# Changing a minibinder against a CarD-like/TRCF domain

The target is a CarD-like/TRCF domain from Eubacteriales.

Target sequence: MFRIGEHVMYRNIGICEVEAIGKIGFSSDKEKEYYTLRPLCATNNSRFYVPVGASASMRNIISRQEAYRYLAELESMQTKPFCAAKQTQLTAHYDELLTKYDVTDHLILFKELCQKEKKIKEDGKKFGQRESVYKNQVEKLLIDEFAYALDETPGASKERLYKALITC

Starting binder: DDEFKELAKKFYQKLADEDVYIDIDIEELKRFFKKIKEYNPDEFEFYLERKNNPLLFLEHFMNWMKKFEEEEQ

Co-folded model of the target and the binder:
Amino acid sequence: MFRIGEHVMYRNIGICEVEAIGKIGFSSDKEKEYYTLRPLCATNNSRFYVPVGASASMRNIISRQEAYRYLAELESMQTKPFCAAKQTQLTAHYDELLTKYDVTDHLILFKELCQKEKKIKEDGKKFGQRESVYKNQVEKLLIDEFAYALDETPGASKERLYKALITC
Amino acid sequence: DDEFKELAKKFYQKLADEDVYIDIDIEELKRFFKKIKEYNPDEFEFYLERKNNPLLFLEHFMNWMKKFEEEEQ
Repeated sequence: MFRIGEHVMYRNIGICEVEAIGKIGFSSDKEKEYYTLRPLCATNNSRFYVPVGASASMRNIISRQEAYRYLAELESMQTKPFCAAKQTQLTAHYDELLTKYDVTDHLILFKELCQKEKKIKEDGKKFGQRESVYKNQVEKLLIDEFAYALDETPGASKERLYKALITC
Repeated sequence: DDEFKELAKKFYQKLADEDVYIDIDIEELKRFFKKIKEYNPDEFEFYLERKNNPLLFLEHFMNWMKKFEEEEQ
């Protein structure tokens, strides 16, 4: 249950403000109530309307204490680049981690892709464009959430995340 | 372009069928498709493969929009 003015993480859209709660005129069920979500990082005036009763893909932003705990978890977790013969297998693996909408799974994906990128570049090869899409997406989500939780700039949070990767 | 408007219209209907509604600028959607197709053909194909998973597509689209705005600053 979320209140107006509260900030939430909605799926992989990013941090959103709960701008309103109520019925909307363009829904198929006129009696159903919706959260009106305003993405904070939106470039336009986009809005998402999510049913109040089906808000499983909405969660609280991590706390400051949780943010420090997750950074330690990122540093210590054991991951390795995911390799598969088919693009559909790669996509399925990355989508599974990305669409659990969970910080731990996002950290795993981030670390795996960073490790894969490092090995590919050390081999003198170019990191794949589709994998770059996954890396850029999960990186942005993590940076924004940690910056919010720690009350710091996105740049500062980016440095923290990558510092935790180096100690592995 | 009118073909992008038709695509967006079908996309909104797919979201509504799953009881999800959005309000997003159609001109930004058109700009996204034009820039992606021009700059990153392989990435464009990746987004086309996601057309049957509208929320996942939208998540990637919103992330791409943020990237383009940062580059235009």

All structures and binding effects here come from computed models of the complex, not from measurements.

## D19K + I22V + R50H

What D19K + I22V + R50H does to predicted binding is weaken it sharply. In the starting design, binder D19 forms a salt bridge with target K32, I22 rests against target F48, and R50 pairs with target D95. The mutant cannot be placed reliably on the target. Putting lysine opposite K32 is a plausible cause, but the three changes cannot be separated.

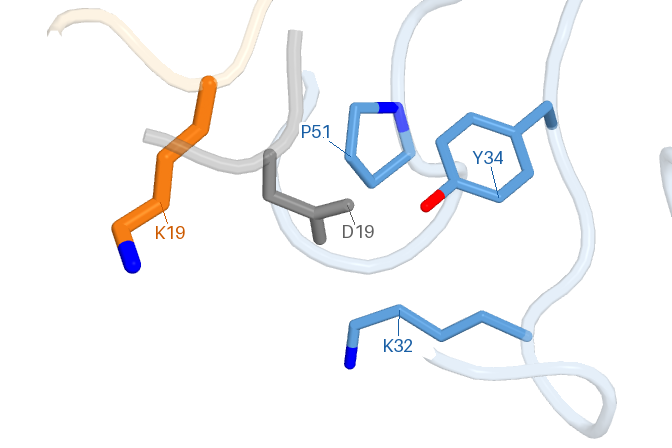
D19K beside target K32, Y34 and P51, with the old side chain gray, the new one orange and target residues blue. Dashes in these pictures mark polar contacts in a single prediction; some don't hold up in repeat predictions, and the text doesn't count them.

## H60N

As a result of H60N, predicted affinity is gained. In binder helix 4, histidine both leans on target Q137 and hydrogen-bonds to it, while asparagine keeps only the bond. A smaller polar group may be enough here, though the contacts do not explain the gain. This becomes the best design so far.

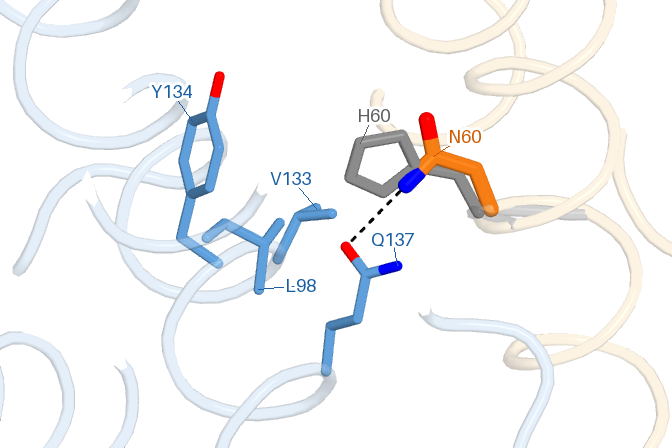
H60N with target V133, Y134 and Q137.

## V20A

Variant V20A is annotated as strongly affinity-lowering in the prediction. The binder's valine only grazes target Y10 and Y49, and alanine grazes Y49 and P51. Farther away, binder L58 and E59 lose contacts with target I13 and N12. Valine may help shape its loop, so a residue with little direct contact can still matter.

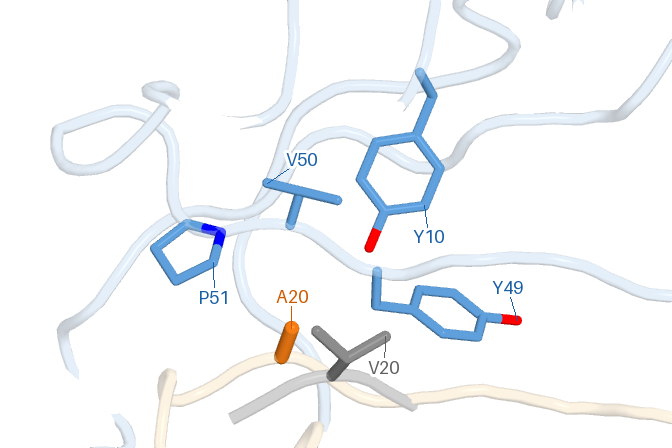
V20A with target Y10, Y49 and P51.

## D1E + I24N + K66N

I'd call D1E + I24N + K66N a loser for predicted binding. Binder position 1 stays clear of the target, and N24 adds a hydrogen bond to target S46. N66 gives up lysine's bond to the target I13 backbone and its contact with K140. Which change costs most is unresolved, but an added hydrogen bond evidently does not guarantee improvement.

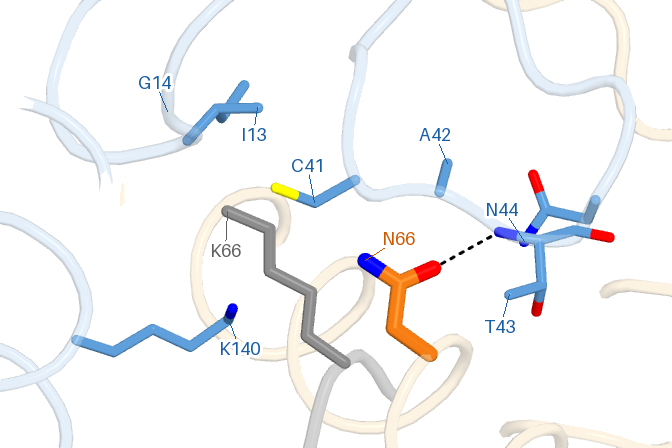
K66N with target I13, C41, T43 and K140.

## L56I + N63F + K66A

What L56I + N63F + K66A does to modelled binding is strengthen it. All three sit in binder helix 4. I56 settles against target T99, which leucine only brushed, and F63 covers target N136 as well as Q137. A66 sheds the lysine's contacts, so those are dispensable in this combination. Broader nonpolar contact may explain the gain, though no single change can claim it. All three are carried forward.

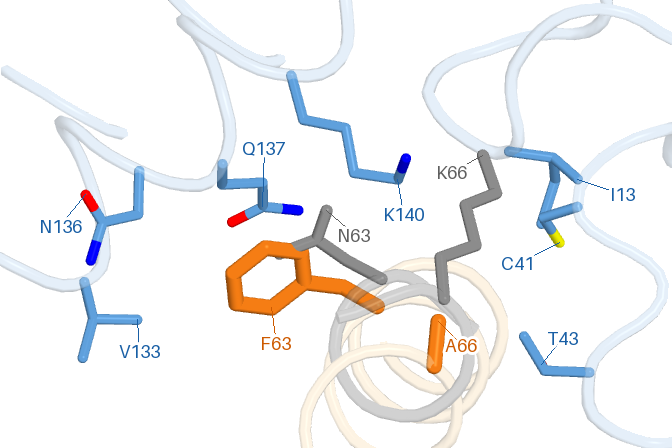
N63F and K66A with target I13, N136, Q137 and K140.

## D23S + L55F

As a result of D23S + L55F, computed affinity is gained. In the binder's loop, serine preserves aspartate's hydrogen bonds to the target R47 backbone, so these need no negative charge. F55 lies against target R11, as leucine did, and an aromatic face may suit arginine's flat, charged end. Their separate contributions are unknown, and both join the best design so far.

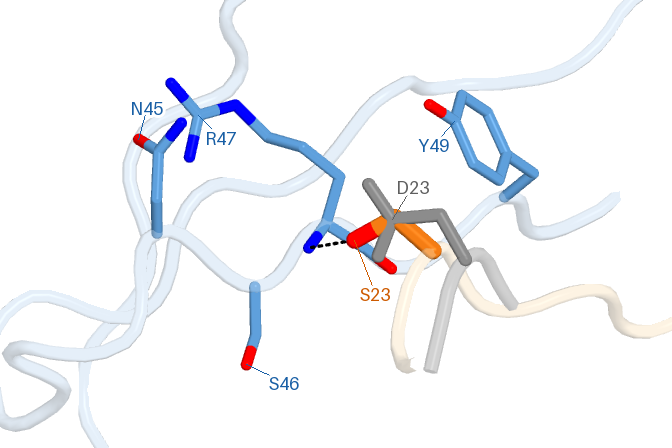
D23S with target S46, R47 and Y49.

## L58R

Variant L58R is annotated as severely affinity-lowering in the model. Binder L58 nestles against target I13 and F48, and with arginine no dependable bound arrangement emerges. The likely problem is forcing a long, charged side chain into a hydrophobic patch, where it would lose water without finding a partner.

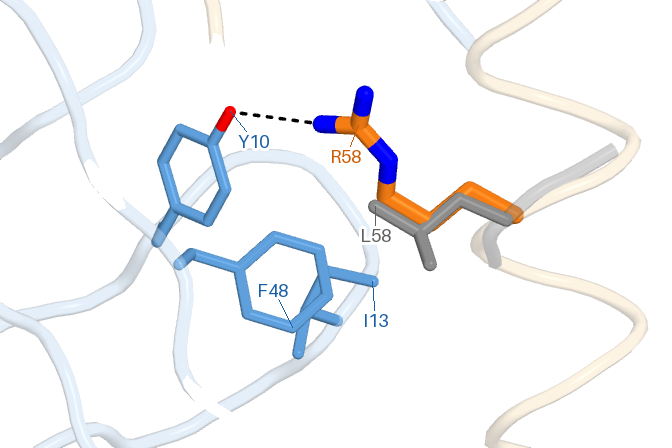
L58R with target Y10, I13 and F48.

## E49S

I'd call E49S neutral for predicted binding. Serine removes the salt bridge from binder helix 3 to target R130, but binder E43 forms one instead. That exchange may explain the tolerance. The best design so far keeps E49.

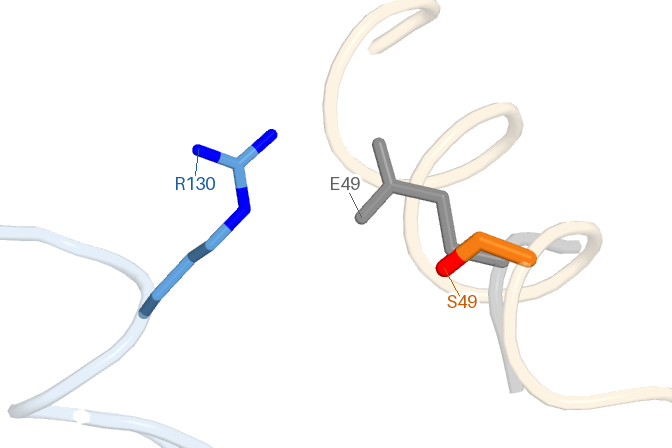
E49S with target R130.

## D19V

What D19V does to predicted binding is weaken it greatly. Binder D19 pairs with target K32, hydrogen-bonds to Y34 and touches P51. Valine can form neither polar interaction, and the model finds no convincing placement. This isolates position 19 as important and suggests that D19K alone could account for the first mutant's result.

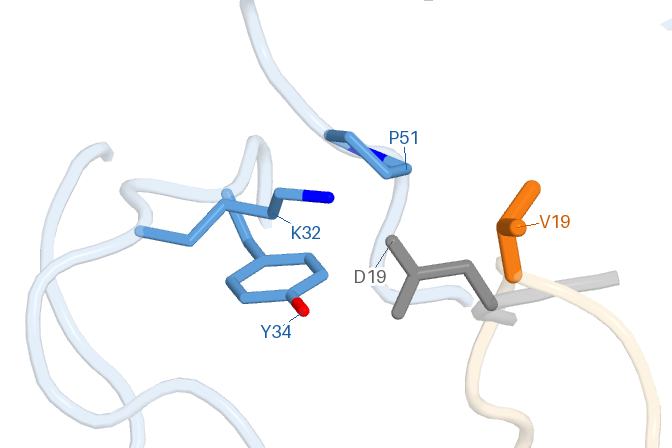
D19V with target K32, Y34 and P51.

## F55Y

As a result of F55Y, much of the predicted affinity is lost. Both rings contact target R11, and binder N60 loses its hydrogen bond to target Q137. The added hydroxyl may be hard to accommodate, but the contacts do not account for so large a drop.

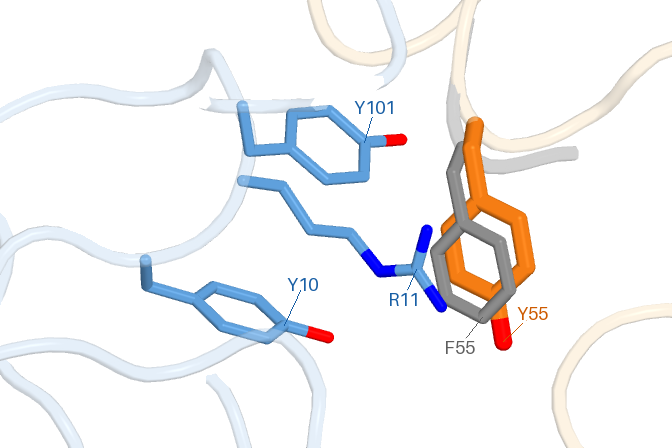
F55Y with target Y10, R11 and Y101.

## D42E + E70K

Variant D42E + E70K is annotated as affinity-lowering in the prediction. Binder position 42 goes from brushing target R130 to brushing Q129, and position 70 has no lasting contact before or after. The charge reversal could act at a distance, but the cause is unclear.

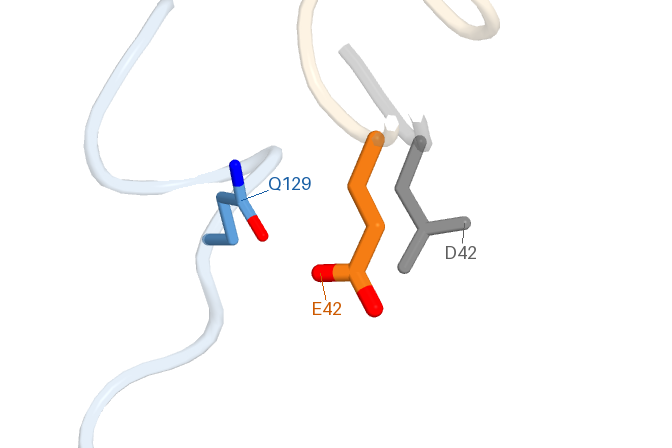
D42E with target Q129.

## S23K

I'd call S23K a loser for modelled binding. The binder's lysine keeps the backbone-to-backbone bond with target R47, but loses serine's additional bond to that backbone and lies against target Y49 instead. Aspartate could make that bond too, suggesting that a short, oxygen-bearing side chain fits here.

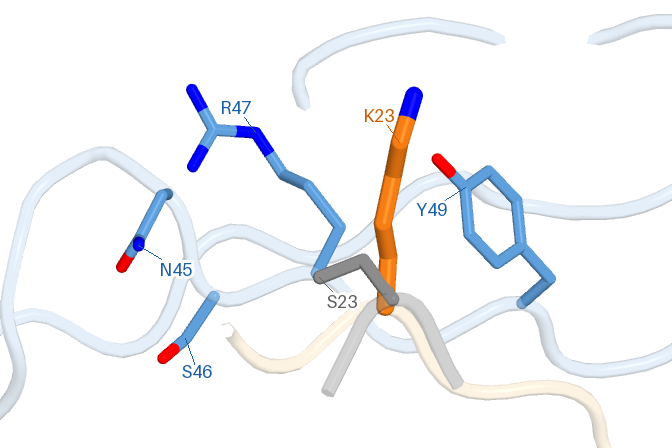
S23K with target R47 and Y49.

## I24L + F46L + F55L

What I24L + F46L + F55L does to computed binding is weaken it markedly. Binder L24 only skims target S46, where isoleucine sat firmly. L46 retains target R130 but loses the ring's contacts with T91 and Y134, while L55 still meets target R11. Thinner packing at several sites may add up.

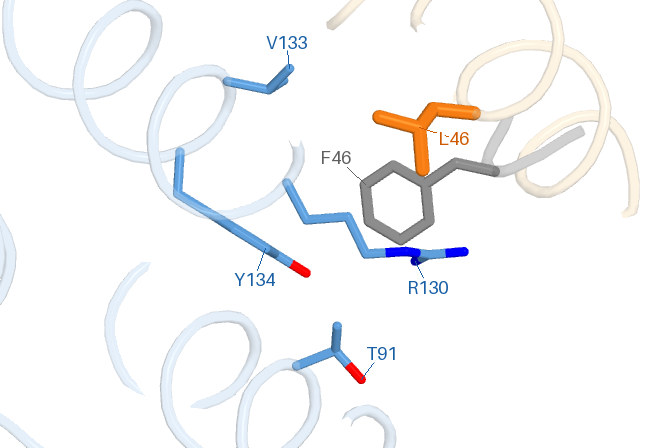
F46L with target T91, R130 and Y134.

## D19Y + E28F + R50Q

As a result of D19Y + E28F + R50Q, predicted affinity is heavily lost. The changes remove the binder side chains that pair with target K32, hydrogen-bond to target N44 and pair with target D95, respectively. No trustworthy complex results. Losing D19 could be sufficient, so this says little about the other two.

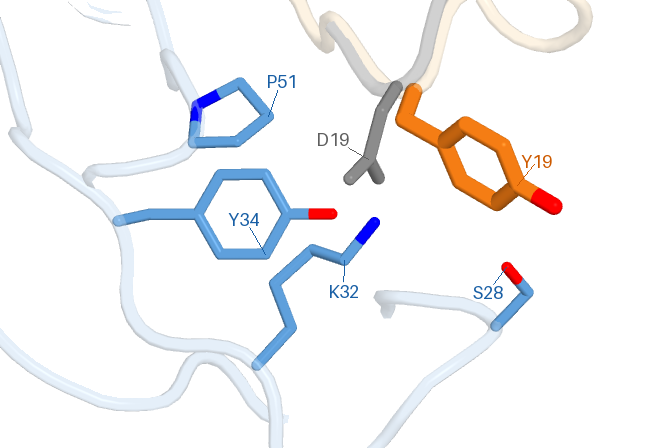
D19Y with target K32, Y34 and P51.

## W64F

Variant W64F is annotated as affinity-preserving in the model. The smaller ring no longer reaches target V133, but binder E43 and F46 now do, perhaps compensating. The N60 bond to target Q137 also disappears, so losing it need not be costly. W64 stays.

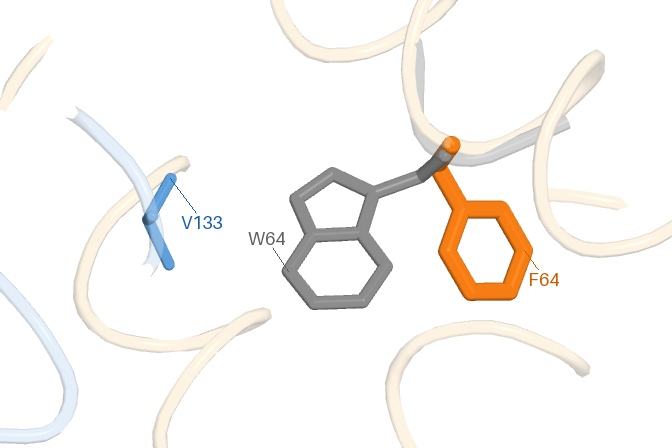
W64F with target V133.

## F46L

I'd call F46L a loser for predicted binding. On its own, the binder's leucine again keeps target R130 while losing T91 and Y134, which suggests that the ring is needed to span them. The drop is smaller than for I24L + F46L + F55L, so at least one of those other changes probably hurts too.

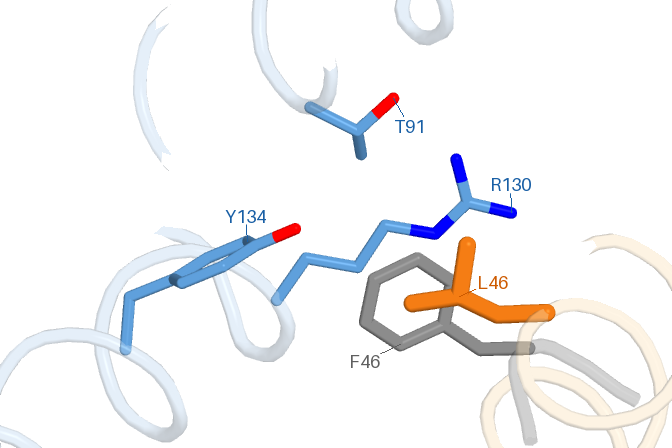
F46L with target T91, R130 and Y134.

## F44Y + I56L + N60R

What F44Y + I56L + N60R does to expected binding is leave it about as is. Binder position 44 remains off the interface. L56 touches target D95 as well as T99, and R60 keeps a hydrogen bond to target Q137 while reaching V133. These positions look tolerant, though opposing effects could cancel. None of the changes is kept.

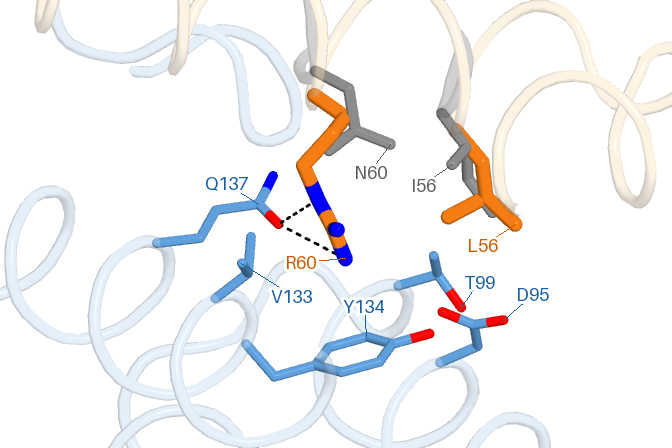
N60R and I56L with target D95, T99, V133 and Q137.

## D42Y + R50L + M62L

As a result of D42Y + R50L + M62L, a great deal of predicted affinity is lost. Binder Y42 finds no stable partner, and L50 gives up arginine's salt bridge with target D95 and contact with Y134. L62 keeps target F48 but trades P39 for I13. The missing salt bridge is a reasonable suspect, although R50 is never changed alone.

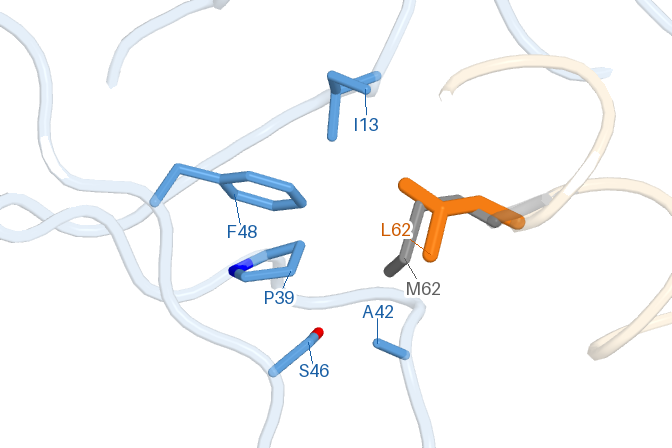
M62L with target I13, P39 and F48.

## What this target wants from a binder

The best design overall carries D23S + L55F + L56I + H60N + N63F + K66A. It is predicted to bind far better than the starting design, with a confidently modelled interface.

Final binder: DDEFKELAKKFYQKLADEDVYISIDIEELKRFFKKIKEYNPDEFEFYLERKNNPFIFLENFMFWMAKFEEEEQ

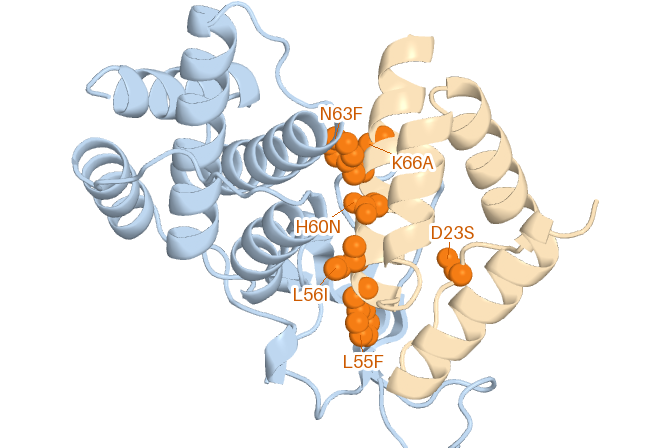
The final complex, with the target pale blue, the binder pale orange and side chains that differ from the start as orange spheres.

In the binder's loop, the predictions favor aspartate at 19 facing target K32 and Y34, valine at 20, and a short polar side chain such as serine at 23 beside target R47. Binder Y21, never varied, lies across target F26, Y34 and Y49.

In helix 3, they favor phenylalanine at 46, spanning target T91, R130 and Y134. Arginine at 50, opposite target D95, is probably worth keeping, whereas glutamate at 49 is replaceable.

In helix 4, they favor leucine at 58 against target I13 and F48, phenylalanine at 55 against target R11, and asparagine, or possibly arginine, at 60 near target Q137. Nonpolar residues at 56, 63 and 66 are supported only as a group.

The predictions argue against removing the acid at 19, shrinking 20 or 46, and placing lysine at 23, tyrosine at 55 or arginine in the hydrophobic site at 58.